The target is the bacterial sulfur reduction protein DsrE.

Target sequence: MSEEKEKIVFVATHAGEDPERATFPLMLANAAQSMDMEAVVVLQGDGVYLAKKGYADDITFPGLTPLKQLVENYVANGGKFLT

Starting nanobody, numbered sequentially along the chain: QVQLQESGGGLVQAGGSLRLSCVASGRSIENLVMVWFRQAPGKERKFVAAIFRGLTFYAESVKGRFTISRDNAKNTVHLQMNSLKPEDTAVYYCHSFDGATQAKYWGKGTQVTVSS

This is the structural model for those sequences.
Amino acid sequence: MSEEKEKIVFVATHAGEDPERATFPLMLANAAQSMDMEAVVVLQGDGVYLAKKGYADDITFPGLTPLKQLVENYVANGGKFLT
Amino acid sequence: QVQLQESGGGLVQAGGSLRLSCVASGRSIENLVMVWFRQAPGKERKFVAAIFRGLTFYAESVKGRFTISRDNAKNTVHLQMNSLKPEDTAVYYCHSFDGATQAKYWGKGTQVTVSS
Repeated sequence: MSEEKEKIVFVATHAGEDPERATFPLMLANAAQSMDMEAVVVLQGDGVYLAKKGYADDITFPGLTPLKQLVENYVANGGKFLT
Repeated sequence: QVQLQESGGGLVQAGGSLRLSCVASGRSIENLVMVWFRQAPGKERKFVAAIFRGLTFYAESVKGRFTISRDNAKNTVHLQMNSLKPEDTAVYYCHSFDGATQAKYWGKGTQVTVSS
């Protein structure tokens, strides 16, 4: 017996040049995974830099969860970045 | 800790409209992901809509008919449901997610029944 997960695709178009907007797709992907949904983050434009190991480590914005934490959790829960 | 309380459910005829509200207490929803789910009898709970800051997302089955919105001043999330169909009949649950702590909170649900 297999379980089918609902799937949501999030497009990430920002990285360190806009830390606030870089955070949004990863926040939503984390939320989707916490609800046992499949999240897929597609990287476009400047967002492609998020796939570089270590790149997100210092990306922060006041009032938002650090991007490093969100990226690490996304990947730890089986998330993949697509280009 | 966040408590979520849904309201606005009820019985409505097909083609009608309802507006659901979810009032949060305990903390601001400004930096939480707020989500509506629904569960039809005998079925699994399914995603309906989500909002974070200015971004909204919808299940394909409700796109164009449902609108999620939030009012940070009232700490409330709304789901405007238009063009309702019998297949929209379900208990609708409000859900919140805190990205910093990974904490999840659920409301008790509100029943929506759409008659033909």

All structures and changes in binding described here are computed predictions, not laboratory measurements.

Round 1 makes the swaps R53F and F57L in the nanobody's CDR2, and the variant comes out far behind the starting design in the prediction. R53 had formed a salt bridge with target E20 and rested against target F24, while F57 had grazed target V9 and F10. Phenylalanine cannot replace that charge pair, a plausible cost, but the variant is not placed reliably enough to read its contacts. The starting design remains the parent, the best so far, on which new swaps are made.

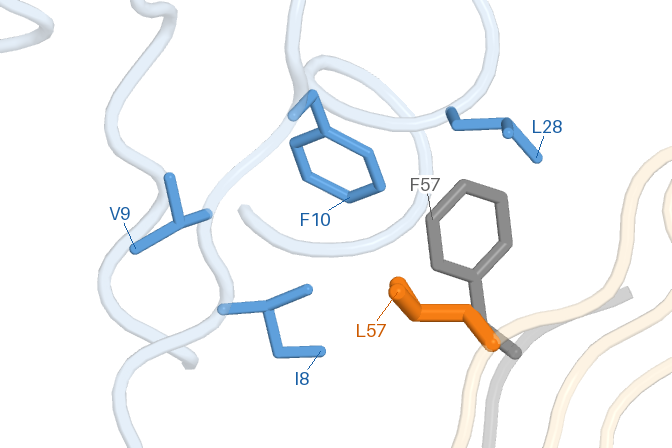
F57L beside target I8, V9, F10 and L28, with the old side chain gray, the new one orange and target residues blue. Only one of the repeated predictions is pictured each time, with dashes for its possible hydrogen bonds; the text counts only contacts that most of the models share.

Round 2 tries F52W with G99R and falls behind the parent. Binder F52 had sat against a hydrophobic patch of target F24, M27, L28 and L64, and the backbone of G99 in CDR3 had hydrogen-bonded to target Q69. Both swaps add bulk where the chains already meet, so crowding is possible, though there is no dependable pose to confirm it.

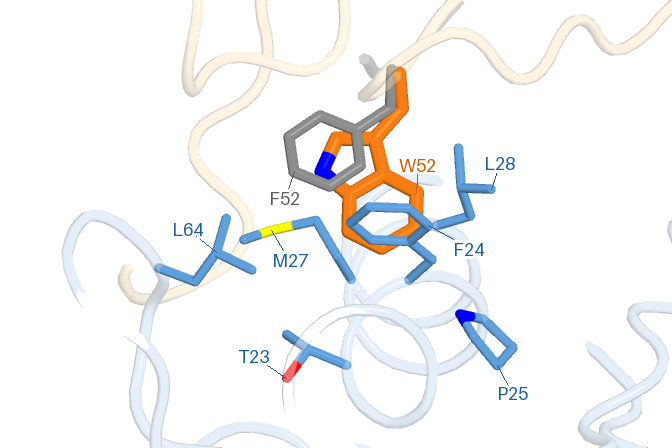
F52W laid onto the parent's pose, near target F24, M27, L28 and L64.

Round 3 brings G54T and T56Y into CDR2, and the prediction puts it far ahead. Neither old residue had a steady contact; now T54 brushes target F24 and Y56 brushes target L28. Binder L55 also reaches target P25, and framework F47 trades target I8 for M35. Such light touches hardly explain so large a gain, so the pair may work by settling the loop, threonine being less flexible than glycine. Both swaps enter the parent.

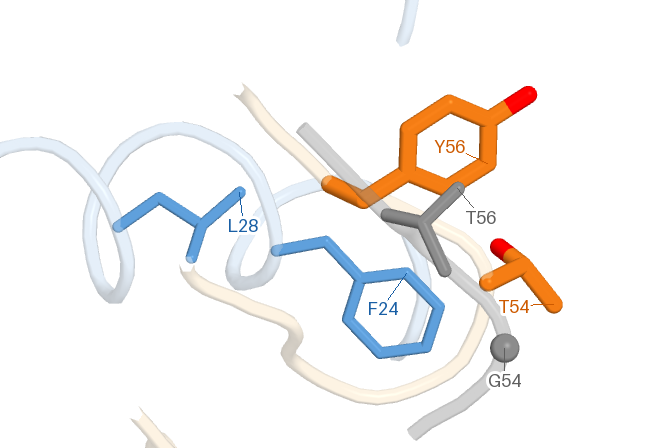
G54T and T56Y with target F24 and L28.

Round 4, F52L with F57D, lands far behind. In the parent, F52 covers its hydrophobic patch and F57 now lies against target I8, F10 and L28. The variant's placement is too uncertain to show new contacts, but burying a charged aspartate among those nonpolar side chains would probably be costly.

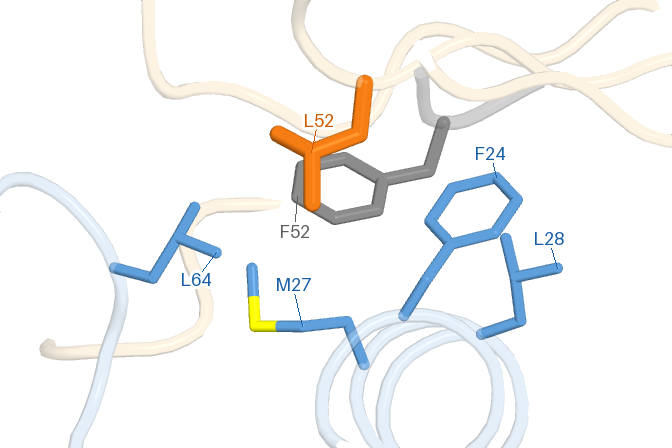
F52L with target F24, M27, L28 and L64.

Round 5 pairs L55I with K104N and comes out behind. Binder I55 keeps target F24 and L28 but misses P25, perhaps because isoleucine branches closer to the backbone. In CDR3, K104 had hydrogen-bonded to the backbone of target S34, and N104 still bonds to that residue. Framework contacts rearrange, and binder N31 loses its bond to the backbone of target G63, so the cost cannot be assigned to one site.

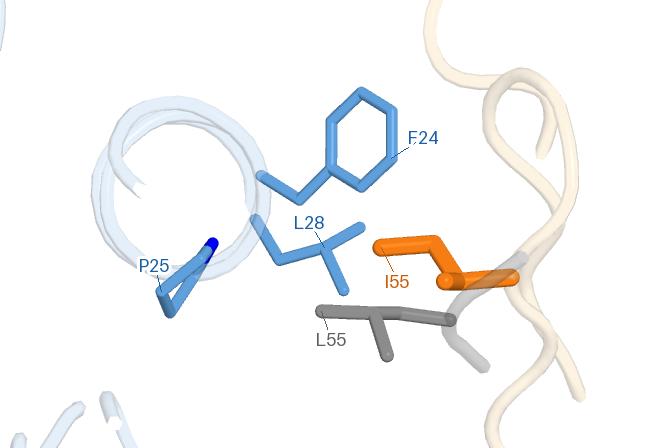
L55I beside target F24, P25 and L28.

With F52V and T54S, round 6 trails the parent by a wide margin. The smaller V52 holds target F24, M27 and L28 but no longer reaches L64, while S54 only skims target R21 and F24. Binder V35 and F47 both leave target M35, and binder V33 leaves target L28. Despite a few new contacts elsewhere, thinner hydrophobic packing is a reasonable explanation.

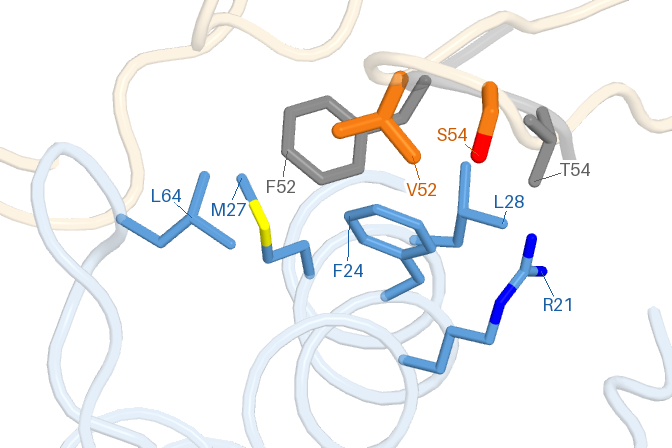
F52V and T54S among target R21, F24, M27, L28 and L64.

Round 7 introduces A100L and K104L in CDR3 and finishes behind in the prediction. The backbone of A100 had bonded to target T65 and Q69, whereas L100 keeps only Q69. L104 leans on target S34 but cannot make lysine's side-chain hydrogen bond, and binder F47 slips off target M35. Extra hydrophobic bulk seems a poor exchange for bonds along this polar edge.

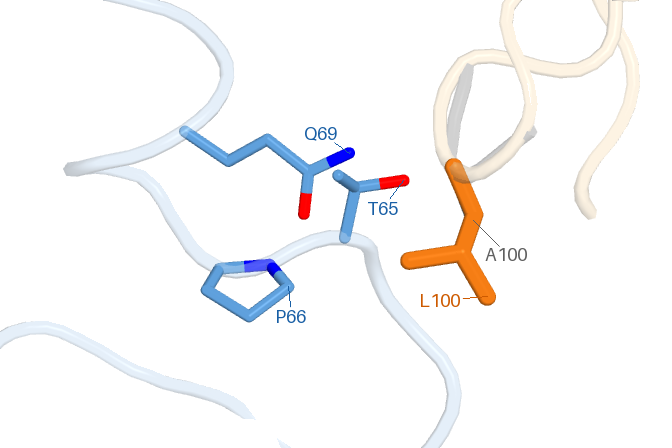
A100L near target T65, P66 and Q69.

Round 8 combines F52L and F97I and comes out about level. L52 retains target F24, M27 and L28 while giving up L64. Binder F97 had spanned target N30, A31 and S34, and I97 meets only A31. The binder's backbone gains a bond from G99 to target T65 and loses one from A100 to target Q69. Leucine is tolerated at 52 in this pairing, which points toward F57D as the larger problem in round 4. The parent is unchanged.

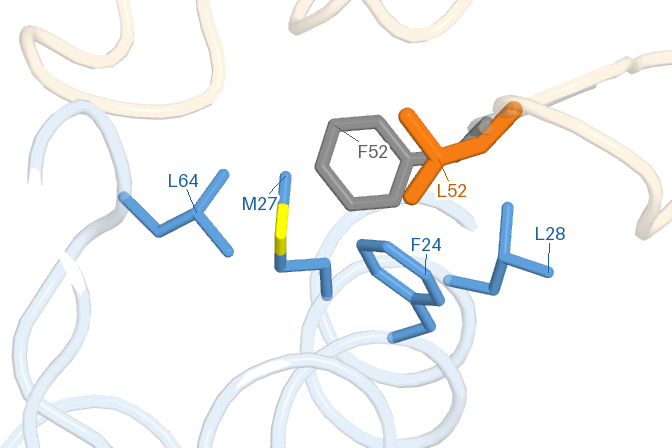
F52L against target F24, M27, L28 and L64.

Round 9 takes F97I with G99S and moves ahead. Again I97 touches only target A31. Where G99 had made glancing contacts, S99 nestles against target M27 and forms a backbone-to-backbone hydrogen bond with target T65. Binder Q102 also bonds to T65, although in CDR1, N31 loses target G63 and V33 loses target M27 and A31. Firmer anchoring on the target's T65 loop may outweigh those losses, but neither swap is tested alone. Both are carried forward.

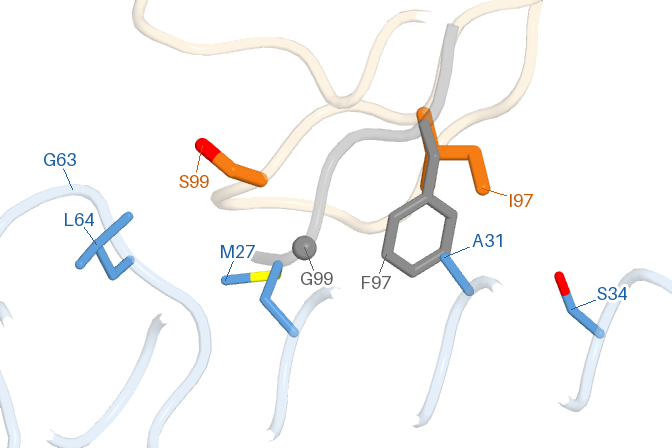
G99S and F97I, with the old binder laid onto the new pose, near target M27, A31, S34, G63 and L64.

In round 10, I97F and K104N leave the variant behind the new parent. F97 regains target N30 and S34, and N104, like the lysine before it, only grazes S34. The pose shifts, bringing binder N31 against target G63 and L64, while binder F47, L55 and F57 lose target M35, P25 and I8, respectively. The broader contact at 97 may not repay that lost hydrophobic packing.

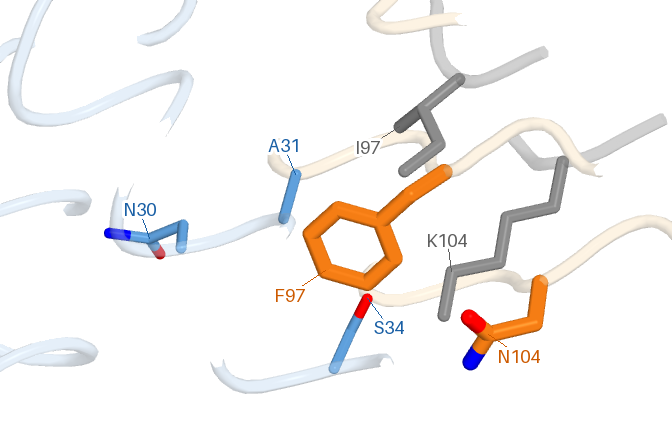
I97F and K104N with target N30, A31 and S34.

Round 11 couples L55I with I97F, and it too ends up behind. F97 again spreads across target N30, A31 and S34, while I55 misses target P25 as it did in round 5. In the shifted pose, binder N31 gains contacts, but binder F47 and F57 part from target M35 and M37, and binder E60 loses a backbone bond to target E6. The repeated loss of P25 suggests that leucine's shape suits this helix better.

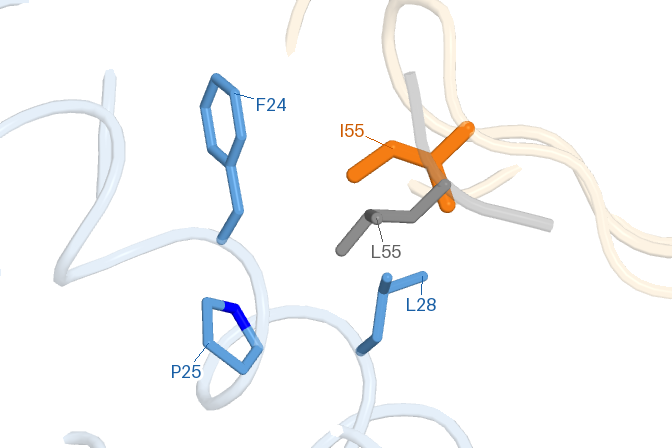
L55I with target F24, P25 and L28.

Round 12 makes S99G and K104N and drops far behind. G99 keeps one backbone bond to target T65, but the backbone-to-backbone pairing and the contact with target M27 are gone. N104 has no steady partner, and binder F47 and F57 again lose target M35 and M37. Glycine may leave CDR3 too loose, although K104N, now present in three variants that trail, could share the blame.

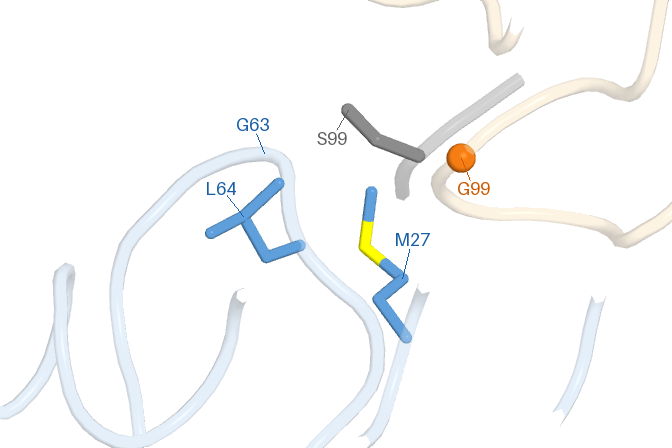
S99G near target M27, G63 and L64.

Round 13 tests F52I and Y56W, which the prediction places far behind. I52 meets the same target residues as the parent's F52, namely F24, M27 and L28, while W56 loses tyrosine's light touch on target L28. CDR1 gains some contacts, but binder S99 loses target M27 and its backbone pairing with target T65. A change of shape in CDR2 may therefore disturb how CDR3 sits.

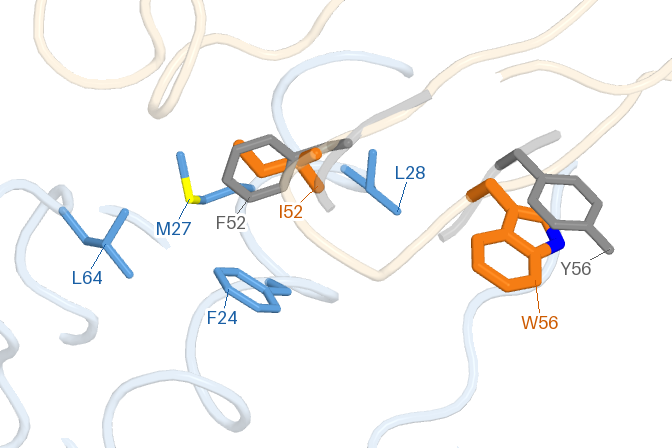
F52I and Y56W with target F24, M27, L28 and L64.

Round 14, R53A plus F57V, also comes out far behind. A53 still touches target F24 but cannot form the salt bridge to target E20. Binder F57 had covered target I8, F10, L28, A32 and M37, whereas V57 reaches only I8 and F10, and the pose shifts. Losing either the charge pair or the broad aromatic cover could account for the result.

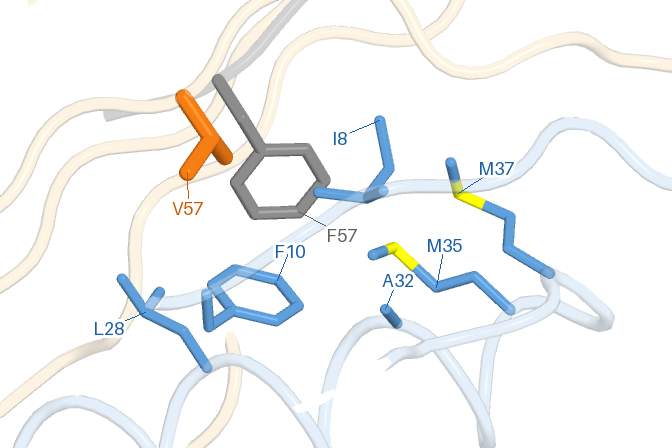
F57V among target I8, F10, L28, A32, M35 and M37.

Round 15 joins I29F in CDR1 to I97F and comes out ahead. Neither residue at binder position 29 makes a steady target contact, while F97 recovers target N30 and S34. Binder N31 now lies against target L64 and hydrogen-bonds to both the backbone and side chain of target T65. Binder S99 gives up target M27 and its own backbone bonds to T65, but has a side-chain bond to T65 and a backbone bond to target Q69. Since I97F trailed with other partners on this same parent, F29 may help indirectly by reshaping CDR1. Both swaps pass into the parent.

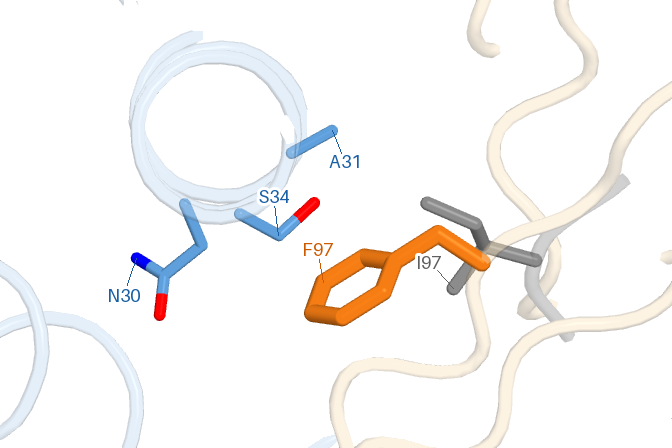
I97F beside target N30, A31 and S34.

Round 16 applies F52L and S99H and falls far behind. L52 keeps the same target partners as F52. H99 presses against target M27, T65 and L70 without serine's hydrogen bonds, and binder N31 loses its bonds to T65 as well. Given that F52L was tolerated in round 8, the likelier cause is the bulky histidine disrupting this polar network.

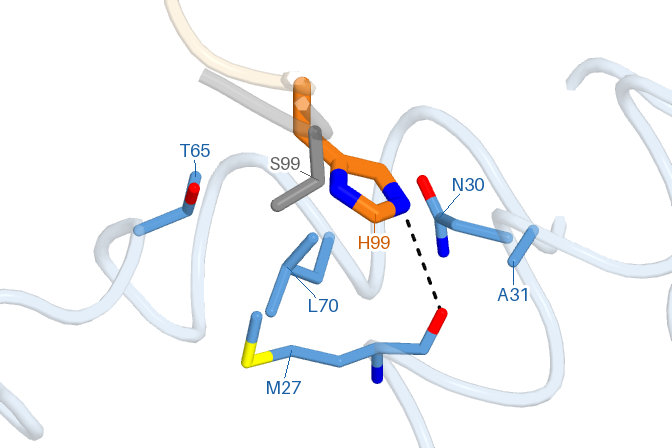
S99H among target M27, N30, A31, T65 and L70.

Round 17 makes N31Y and L55I, and the prediction leaves it far behind. Binder N31 had engaged target L64 and T65, but Y31 finds no steady contact. The nanobody adopts a different pose, with I55 moving from the target's F24, P25 and L28 to its I8, A31, A32, M35 and M37. Earlier L55I variants stayed on F24 and L28, so loss of the asparagine anchor may drive the move.

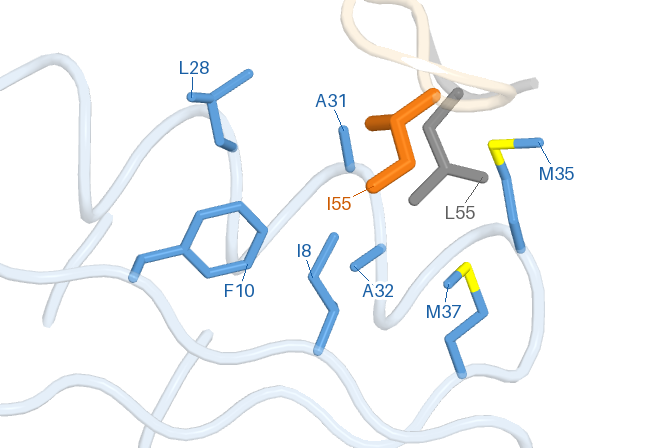
L55I, with the old binder laid onto the new pose, near target I8, A31, A32, M35 and M37.

The best design overall is the one from round 15. It carries I29F, G54T, T56Y and G99S, with position 97 back at its original phenylalanine. It comes out far ahead of the start in the prediction, and its interface is modelled with confidence.

Final sequence: QVQLQESGGGLVQAGGSLRLSCVASGRSFENLVMVWFRQAPGKERKFVAAIFRTLYFYAESVKGRFTISRDNAKNTVHLQMNSLKPEDTAVYYCHSFDSATQAKYWGKGTQVTVSS

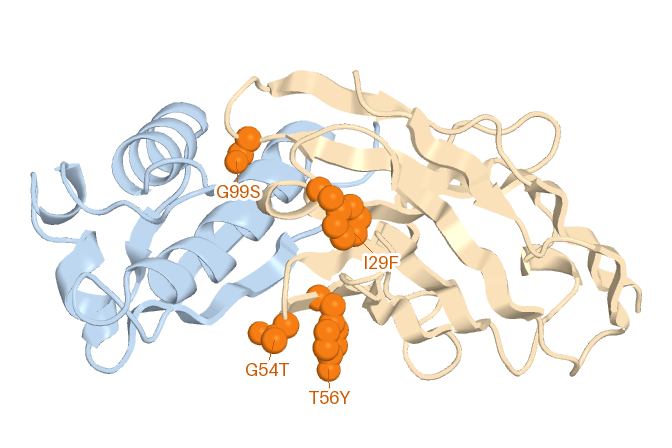
The whole final complex, with the target pale blue, the binder pale orange and side chains that differ from the start as orange spheres.

Against DsrE, the predictions favor a broad hydrophobic face edged with polar anchors. Binder F52 and L55 cover the target helix around F24, P25, M27 and L28, helped by binder V33. Binder F57 spans target I8, F10, L28 and M37, while binder V35, F37 and F47 gather around target M35. Binder F97 covers target N30, A31 and S34, though isoleucine can serve there too. At the edges, the favored design has a positive R53 for target E20, small hydrogen-bonding N31 and S99 plus the A100 backbone for target T65 and Q69, and K104 for target S34. Binder T54, Y56 and F29 accompany predicted gains with little or no direct contact, possibly by shaping the loops.

Because the swaps come in pairs, the cautions about single positions are inferences. On the binder, the predictions disfavor valine, isoleucine or tryptophan at 52, isoleucine at 55, a smaller or charged residue at 57, bulky side chains at 31, 99 or 100, and giving up R53 or K104.